# Single-residue changes in a nanobody designed against a tRNA methyltransferase

The target was tRNA (guanine-N(7)-)-methyltransferase from Myxococcia.

Target sequence: MSSRRVRQHVNPLRSDLLSIDDVPRVEGPPGASLEVELGSAEAHFLMDRAVETPDRHYVGIEIRIEMVHKANREAAHRGLAGKVRSVFANISVDMPRLFAPHSVSRFFVNFPDPWFKERQHKRRVIDPSLVDDMLDALVDGGEIYVNTDIFELALDAMQALEMNPGVRNVLSPWTFLRQSVFSSRSRRERQCERDGTKIWRLAYRRA

Starting nanobody, numbered sequentially along the chain: DVQLVESGGGLVQPGGSLRLSCAASESILRGNAMAWYRQGPGEQRELVAVISSDGITIYADSVKGRFTISRDNAKNMVYLLMSNLRPEDTAVYYCNRNLLPPWGQGTQVTVSS

Structure prediction before any mutation:
Amino acid sequence: MSSRRVRQHVNPLRSDLLSIDDVPRVEGPPGASLEVELGSAEAHFLMDRAVETPDRHYVGIEIRIEMVHKANREAAHRGLAGKVRSVFANISVDMPRLFAPHSVSRFFVNFPDPWFKERQHKRRVIDPSLVDDMLDALVDGGEIYVNTDIFELALDAMQALEMNPGVRNVLSPWTFLRQSVFSSRSRRERQCERDGTKIWRLAYRRA
Amino acid sequence: DVQLVESGGGLVQPGGSLRLSCAASESILRGNAMAWYRQGPGEQRELVAVISSDGITIYADSVKGRFTISRDNAKNMVYLLMSNLRPEDTAVYYCNRNLLPPWGQGTQVTVSS
């Protein structure tokens, strides 16, 4: 454990994850679409996606190692180990090592945490740097979907996306999508729909 | 009076094709994305396809590669070309602006042997 991580206001449990050098390169079979969820938790959303569209490959990126393990055990239990994989990595720094350019068909960011423990630079999950990283990884015409029940997070994400000339809002500039294109639901998404809680939905496509 | 009128539905065999039309006032269409939704018997409404005012499209996975959304802004029309139809495409189809009023009556598509 490095002294910098302990002394720099970093959560030691998560800082130790950043010290691990081996971040795998994520690839699907040639010709298969790859869909990626950033902050995938237990990967329930991706497993639903795999049932709905079984000819694609699904990868979740998650920094909580216990959730990564749980997701991969469940994928194996359900016979999905060749289609759904959870990967232990930090989306703030590891995206270029995870994905080749023009390799991802869709990114999903479902209900990101409102607060990241790295104060100034990690308060916003979706910032201009992450948008650049997603764009570099996306295929032509690839899509980005963001869903949250927190309006200020939705606005921060919208600003980062709208200011990037490489992506276009699928509706009109600065416009929320009022219904998901997908039948798959994240766990928080189902809760919001049951409770009548507003979900702020963003949908963008690589220009 | 601001109206949306869907048409072009009907009974078709599996593998068949239909073209749906949506006539809408300029005040609904100008500068706005338009979408097709569908609702099968006893089911929740499903978003099928979206087209932006300048032609950017997205599709539900269940229809991608089979359906094509298009628009003709000069004629105030939105279209949905449906190919290789399946029984699960059976539904009432609605054209709408991002779930905002007004709504048309929809047009029934039935895919049956």

All structures and binding effects described here were computed, and none was measured.

Mutant 1. Changing N to Q at position 98, in the binder's CDR3, yielded a much looser predicted binder. N98 had hydrogen-bonded to the backbone of target F176 and R178 and rested against R178. With glutamine, the binder could not be placed reliably, suggesting that one extra methylene carried the amide beyond its partners.

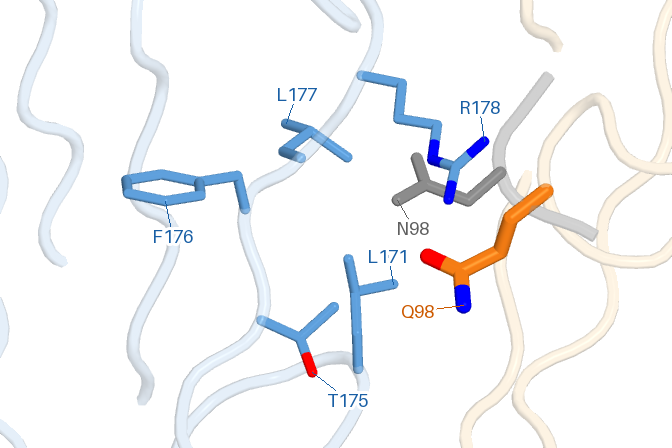
N to Q at position 98, with the old side chain in gray, the new one in orange, and target residues including F176 and R178 in blue. Dashes in these pictures mark polar contacts in a single prediction; the description keeps to bonds found in a majority of the models.

Mutant 2. For I to L at position 56, in CDR2, the predicted affinity improved. Isoleucine had lain against target R168 and R205, whereas leucine met V170 and R205. Moving the branch point outward may have fitted the side chain better to the valine and the arginine's hydrocarbon stem. This mutant became the baseline.

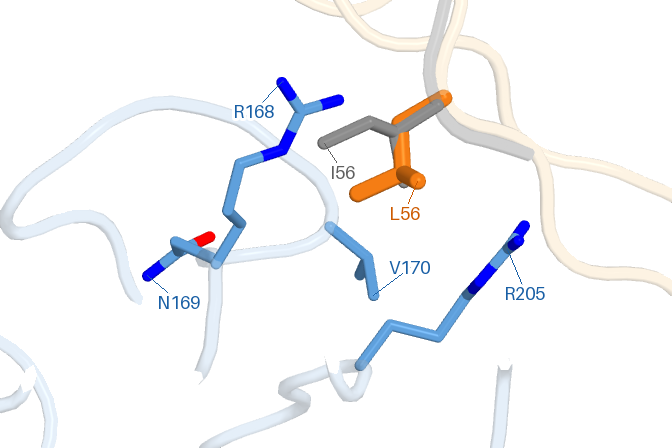
I to L at position 56, with target R168, V170 and R205.

Mutant 3. L to G at position 99, in CDR3, was predicted to enhance binding. Leucine had leaned on target R178 and Q179, while glycine made no lasting contact. A bulky hydrophobic group beside these polar residues may have cost more than it contributed. G99 joined L56 in the baseline.

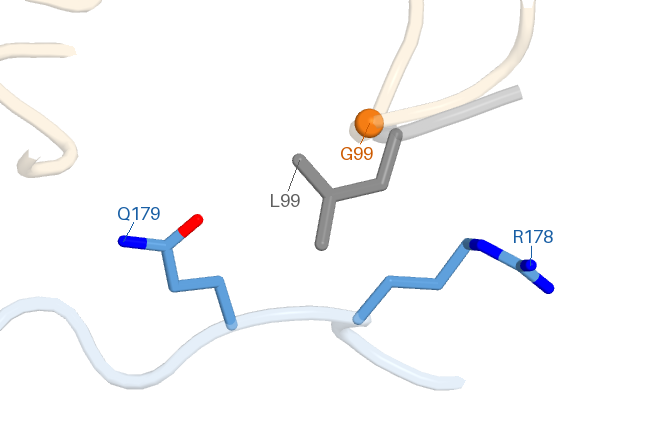
L to G at position 99, with target R178 and Q179.

Mutant 4. Modelled binding under L to G at position 100, in CDR3, was severely impaired. Leucine had packed against target R178, which glycine only grazed. This leucine probably supplied useful cover for the arginine's long side chain, and it was retained.

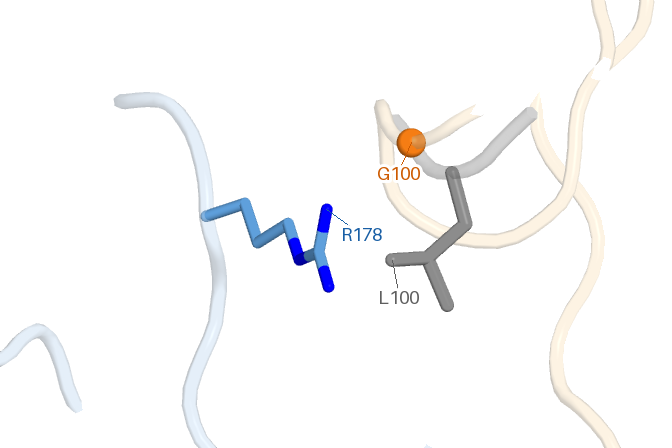
L to G at position 100, beside target R178.

Mutant 5. With N to D at position 98, the binder was expected to bind far worse. The baseline asparagine touched target L171 and R178 and hydrogen-bonded to F176 and R178, whereas aspartate gave no dependable complex. Although similar in size, its side chain cannot donate a hydrogen bond to a backbone carbonyl, which may have outweighed any attraction to R178.

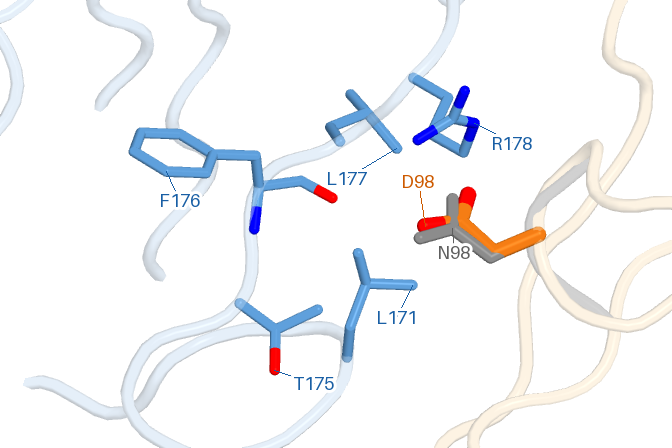
N to D at position 98, with target L171, F176 and R178.

Mutant 6. Under D to E at position 54, in CDR2, computed binding was much worse. Aspartate had formed a salt bridge with target R168, but glutamate held no consistent contact. Because the charge was unchanged, the pairing appeared to depend on side-chain length.

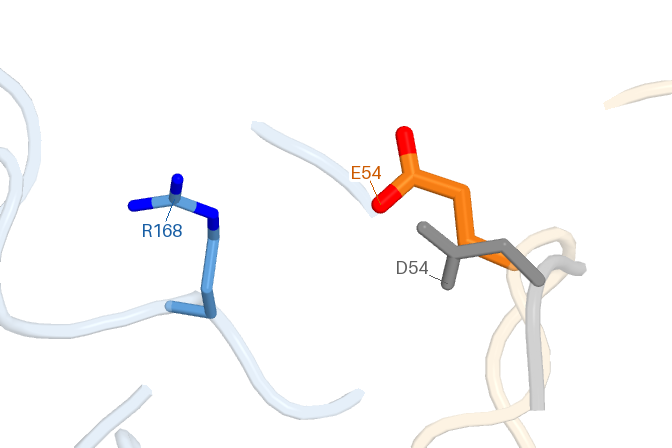
D to E at position 54, with target R168.

Mutant 7. Changing L back to I at position 56 yielded a far looser predicted binder. In this background both residues contacted target R168, V170 and R205, so the contacts did not explain the gap. The direction agreed with mutant 2, and leucine stayed.

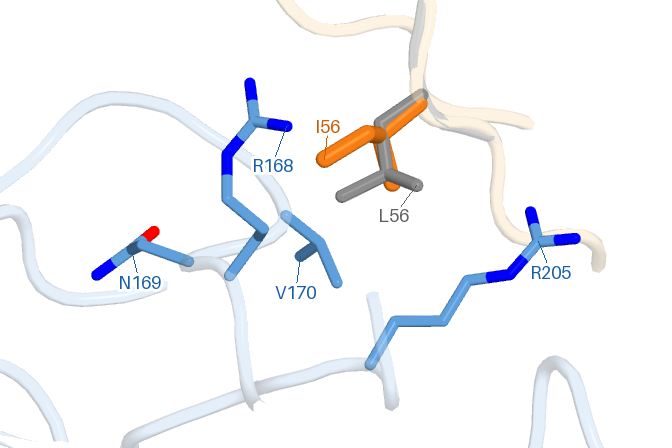
L to I at position 56, among target R168, V170 and R205.

Mutant 8. For A to V at position 33, in CDR1, the predicted affinity declined sharply. Alanine had sat against target L171, and valine left the binding arrangement uncertain. The space probably could not accept two additional methyl groups.

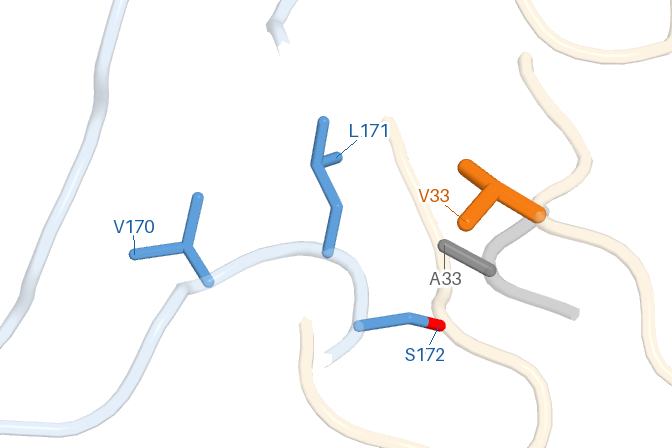
A to V at position 33, with target V170, L171 and S172.

Mutant 9. V to F at position 50, in CDR2, was predicted to reduce binding greatly. Valine had also rested on target L171, and no trustworthy placement emerged with phenylalanine. The aromatic ring likely crowded the area where binder V50 and A33 met that leucine.

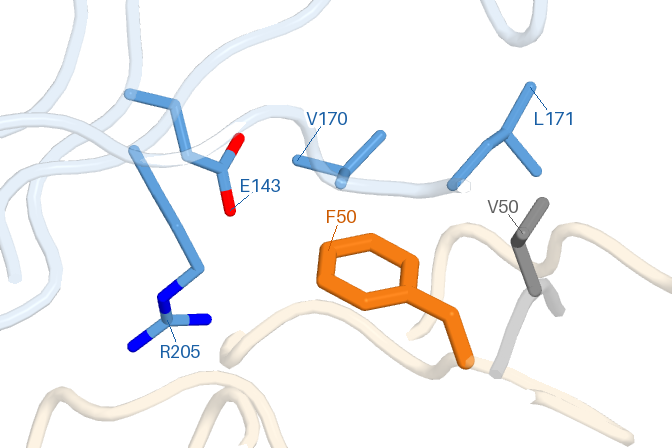
V to F at position 50, with target E143, V170, L171 and R205.

Mutant 10. Modelled binding under S to Y at position 53, in CDR2, was improved. Serine and tyrosine each made only glancing contact with target L171, leaving the gain without an evident cause at the interface. Y53 was carried into the baseline alongside L56 and G99.

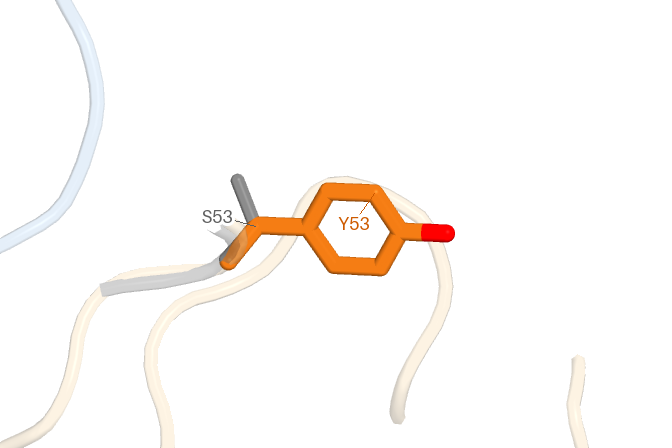
S to Y at position 53, with no target residue near enough to be drawn.

Mutant 11. With L to W at position 56, the binder was expected to bind much worse. Tryptophan kept target R205 and reached A207, but gave up leucine's contacts with R168 and V170. Binder V50 also lost contact with target L171, and binder I58 with target R205, suggesting that the large ring disturbed the neighboring packing.

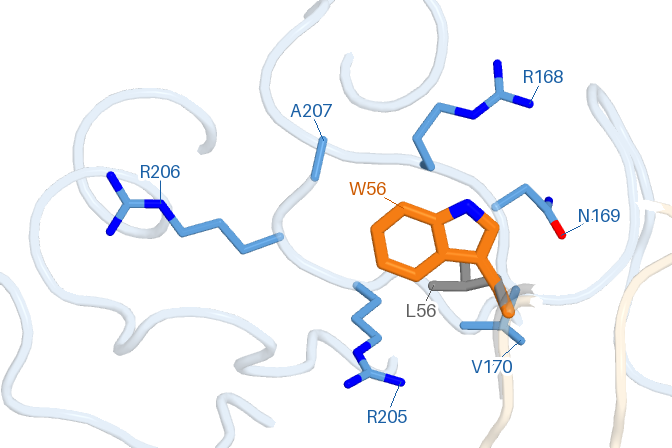
L to W at position 56, with target R168, V170, R205 and A207.

Mutant 12. Under G to N at position 99, computed binding was essentially unaffected. Glycine just brushed target R178, and asparagine brushed both R178 and Q179. This tolerance suggested that mutant 3 had benefited more from removing leucine than from any property unique to glycine. The baseline kept G99.

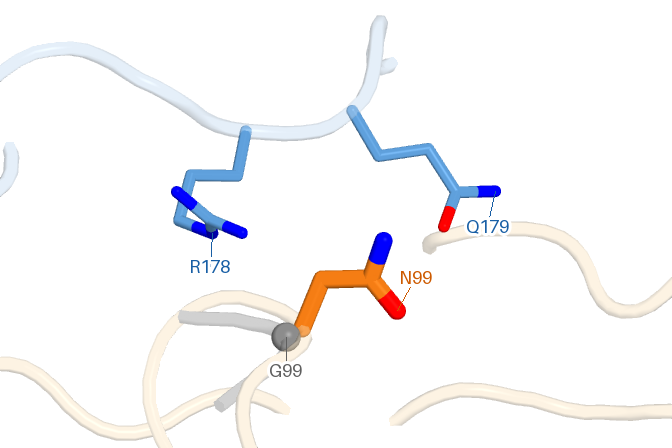
G to N at position 99, near target R178 and Q179.

Mutant 13. Changing I to Y at position 58, in CDR2, yielded a much looser predicted binder. Isoleucine had nestled against target V170 and R205, while the tyrosine mutant had no well-defined position on the target. The longer, rigid side chain was probably too large for the site.

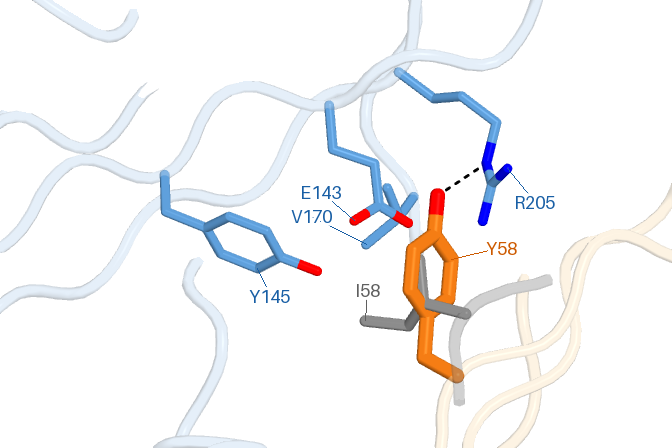
I to Y at position 58, with target E143, Y145, V170 and R205.

Mutant 14. For A to L at position 33, the predicted affinity fell steeply. Alanine had contacted target L171, but leucine, like valine before it, produced no reliable complex. Together, the two mutants pointed to a size limit that added hydrophobic surface could not offset.

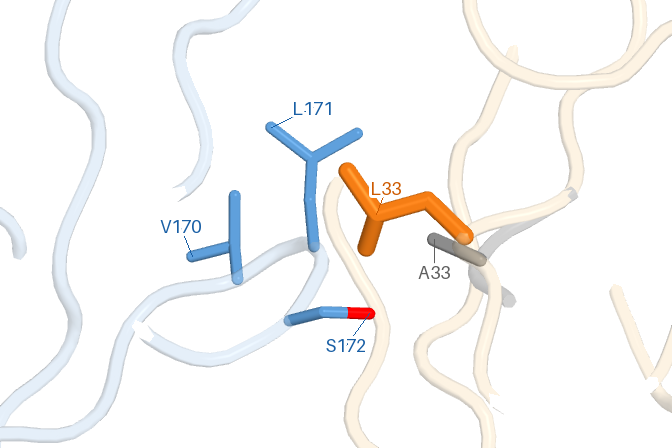
A to L at position 33, laid onto the earlier design's pose, with target V170, L171 and S172.

Mutant 15. N to H at position 32, in CDR1, was predicted to make little difference to binding. Both side chains scarcely reached target S172, consistent with a peripheral position that contributed little. N32 remained in the baseline.

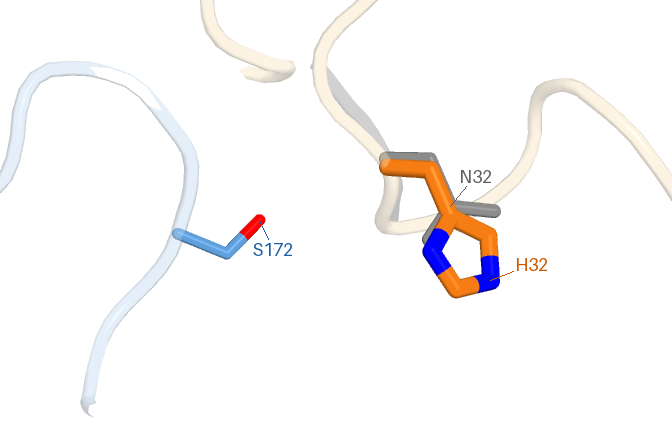
N to H at position 32, near target S172.

Mutant 16. Modelled binding under T to I at position 57, in CDR2, was roughly preserved. Both residues hydrogen-bonded to target R205 through their own backbone, which probably explained the tolerance. Binder V50 lost its contact with target L171 at no clear net cost. The change was not adopted.

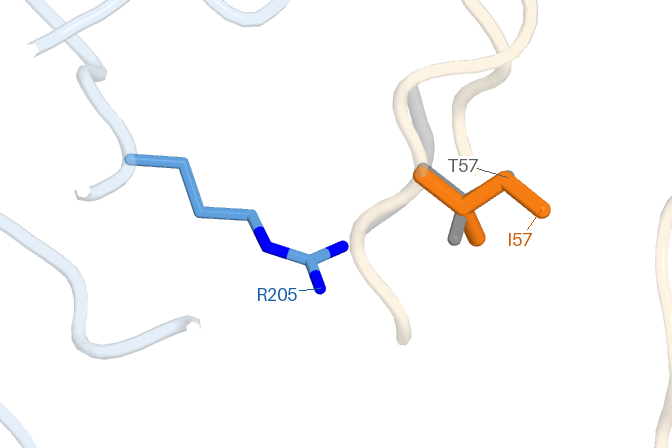
T to I at position 57, beside target R205.

Mutant 17. With N to Y at position 98, the binder was expected to bind far worse. Tyrosine retained the packing against target L171 and R178 and the hydrogen bonds to R178, but not the bond to the F176 backbone. Elsewhere, binder S52 gained a hydrogen bond to the target L171 backbone, and binder I58 reached target Y145 and V181. However, binder G31 and R45 lost their backbone hydrogen bonds to target S172 and Q179, respectively, and binder A33 parted from target L171. The ring appeared to shift the interface into a less favorable arrangement, and N98 was kept.

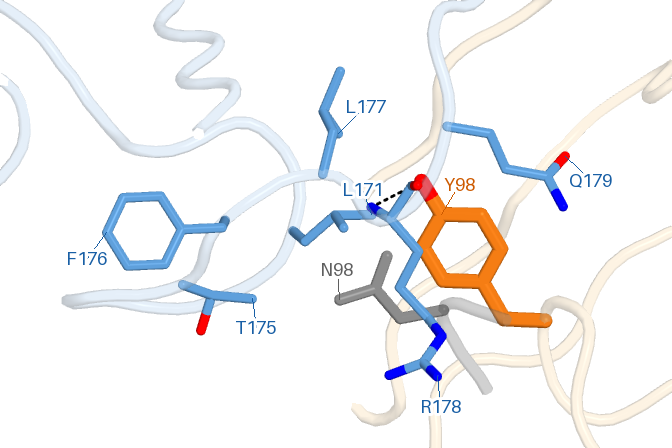
N to Y at position 98, with target L171, F176, R178 and Q179.

The best design overall was mutant 10, which combined S to Y at position 53, I to L at position 56 and L to G at position 99. It was predicted to bind far better than the starting nanobody, and its interface was modelled with confidence.

Final sequence: DVQLVESGGGLVQPGGSLRLSCAASESILRGNAMAWYRQGPGEQRELVAVISYDGLTIYADSVKGRFTISRDNAKNMVYLLMSNLRPEDTAVYYCNRNGLPPWGQGTQVTVSS

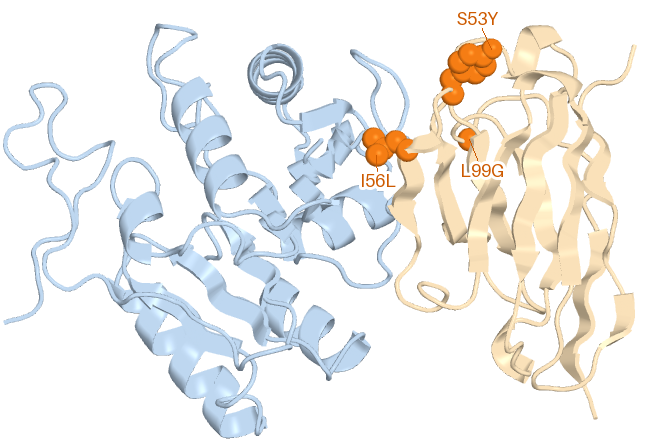
The whole final complex, with the target in pale blue, the binder in pale orange and the side chains that differ from the start as orange spheres.

Several contacts in this complex came from binder positions that were never varied, so their preferences remained untested. Besides the backbone hydrogen bonds of G31 and R45, framework Y37 and L47 lay against target Q179, with L47 also reaching V181. Binder D61 formed salt bridges with target R49, R56 and R106, although it sat near the like charges of E35 and E52. Binder K64 was similarly close to target R106.

Among the positions varied, the predictions favored closely fitted side chains facing the target's R168 to Q179 segment and R205. In the binder, this meant asparagine at 98 for the target backbone at F176 and R178, aspartate at 54 for target R168, and leucine at 100 against target R178. They also favored alanine at 33 and valine at 50 against target L171, with leucine at 56 and isoleucine at 58 against target V170 and R205. Position 99 did better with glycine or asparagine than with leucine, and tyrosine was preferred to serine at 53 for unclear reasons, while 32 and 57 each tolerated the one change tried. The predictions argued against added bulk at 33, 50, 56 and 58, a longer acid at 54, removal of the side chain at 100, and even conservative replacement of N98.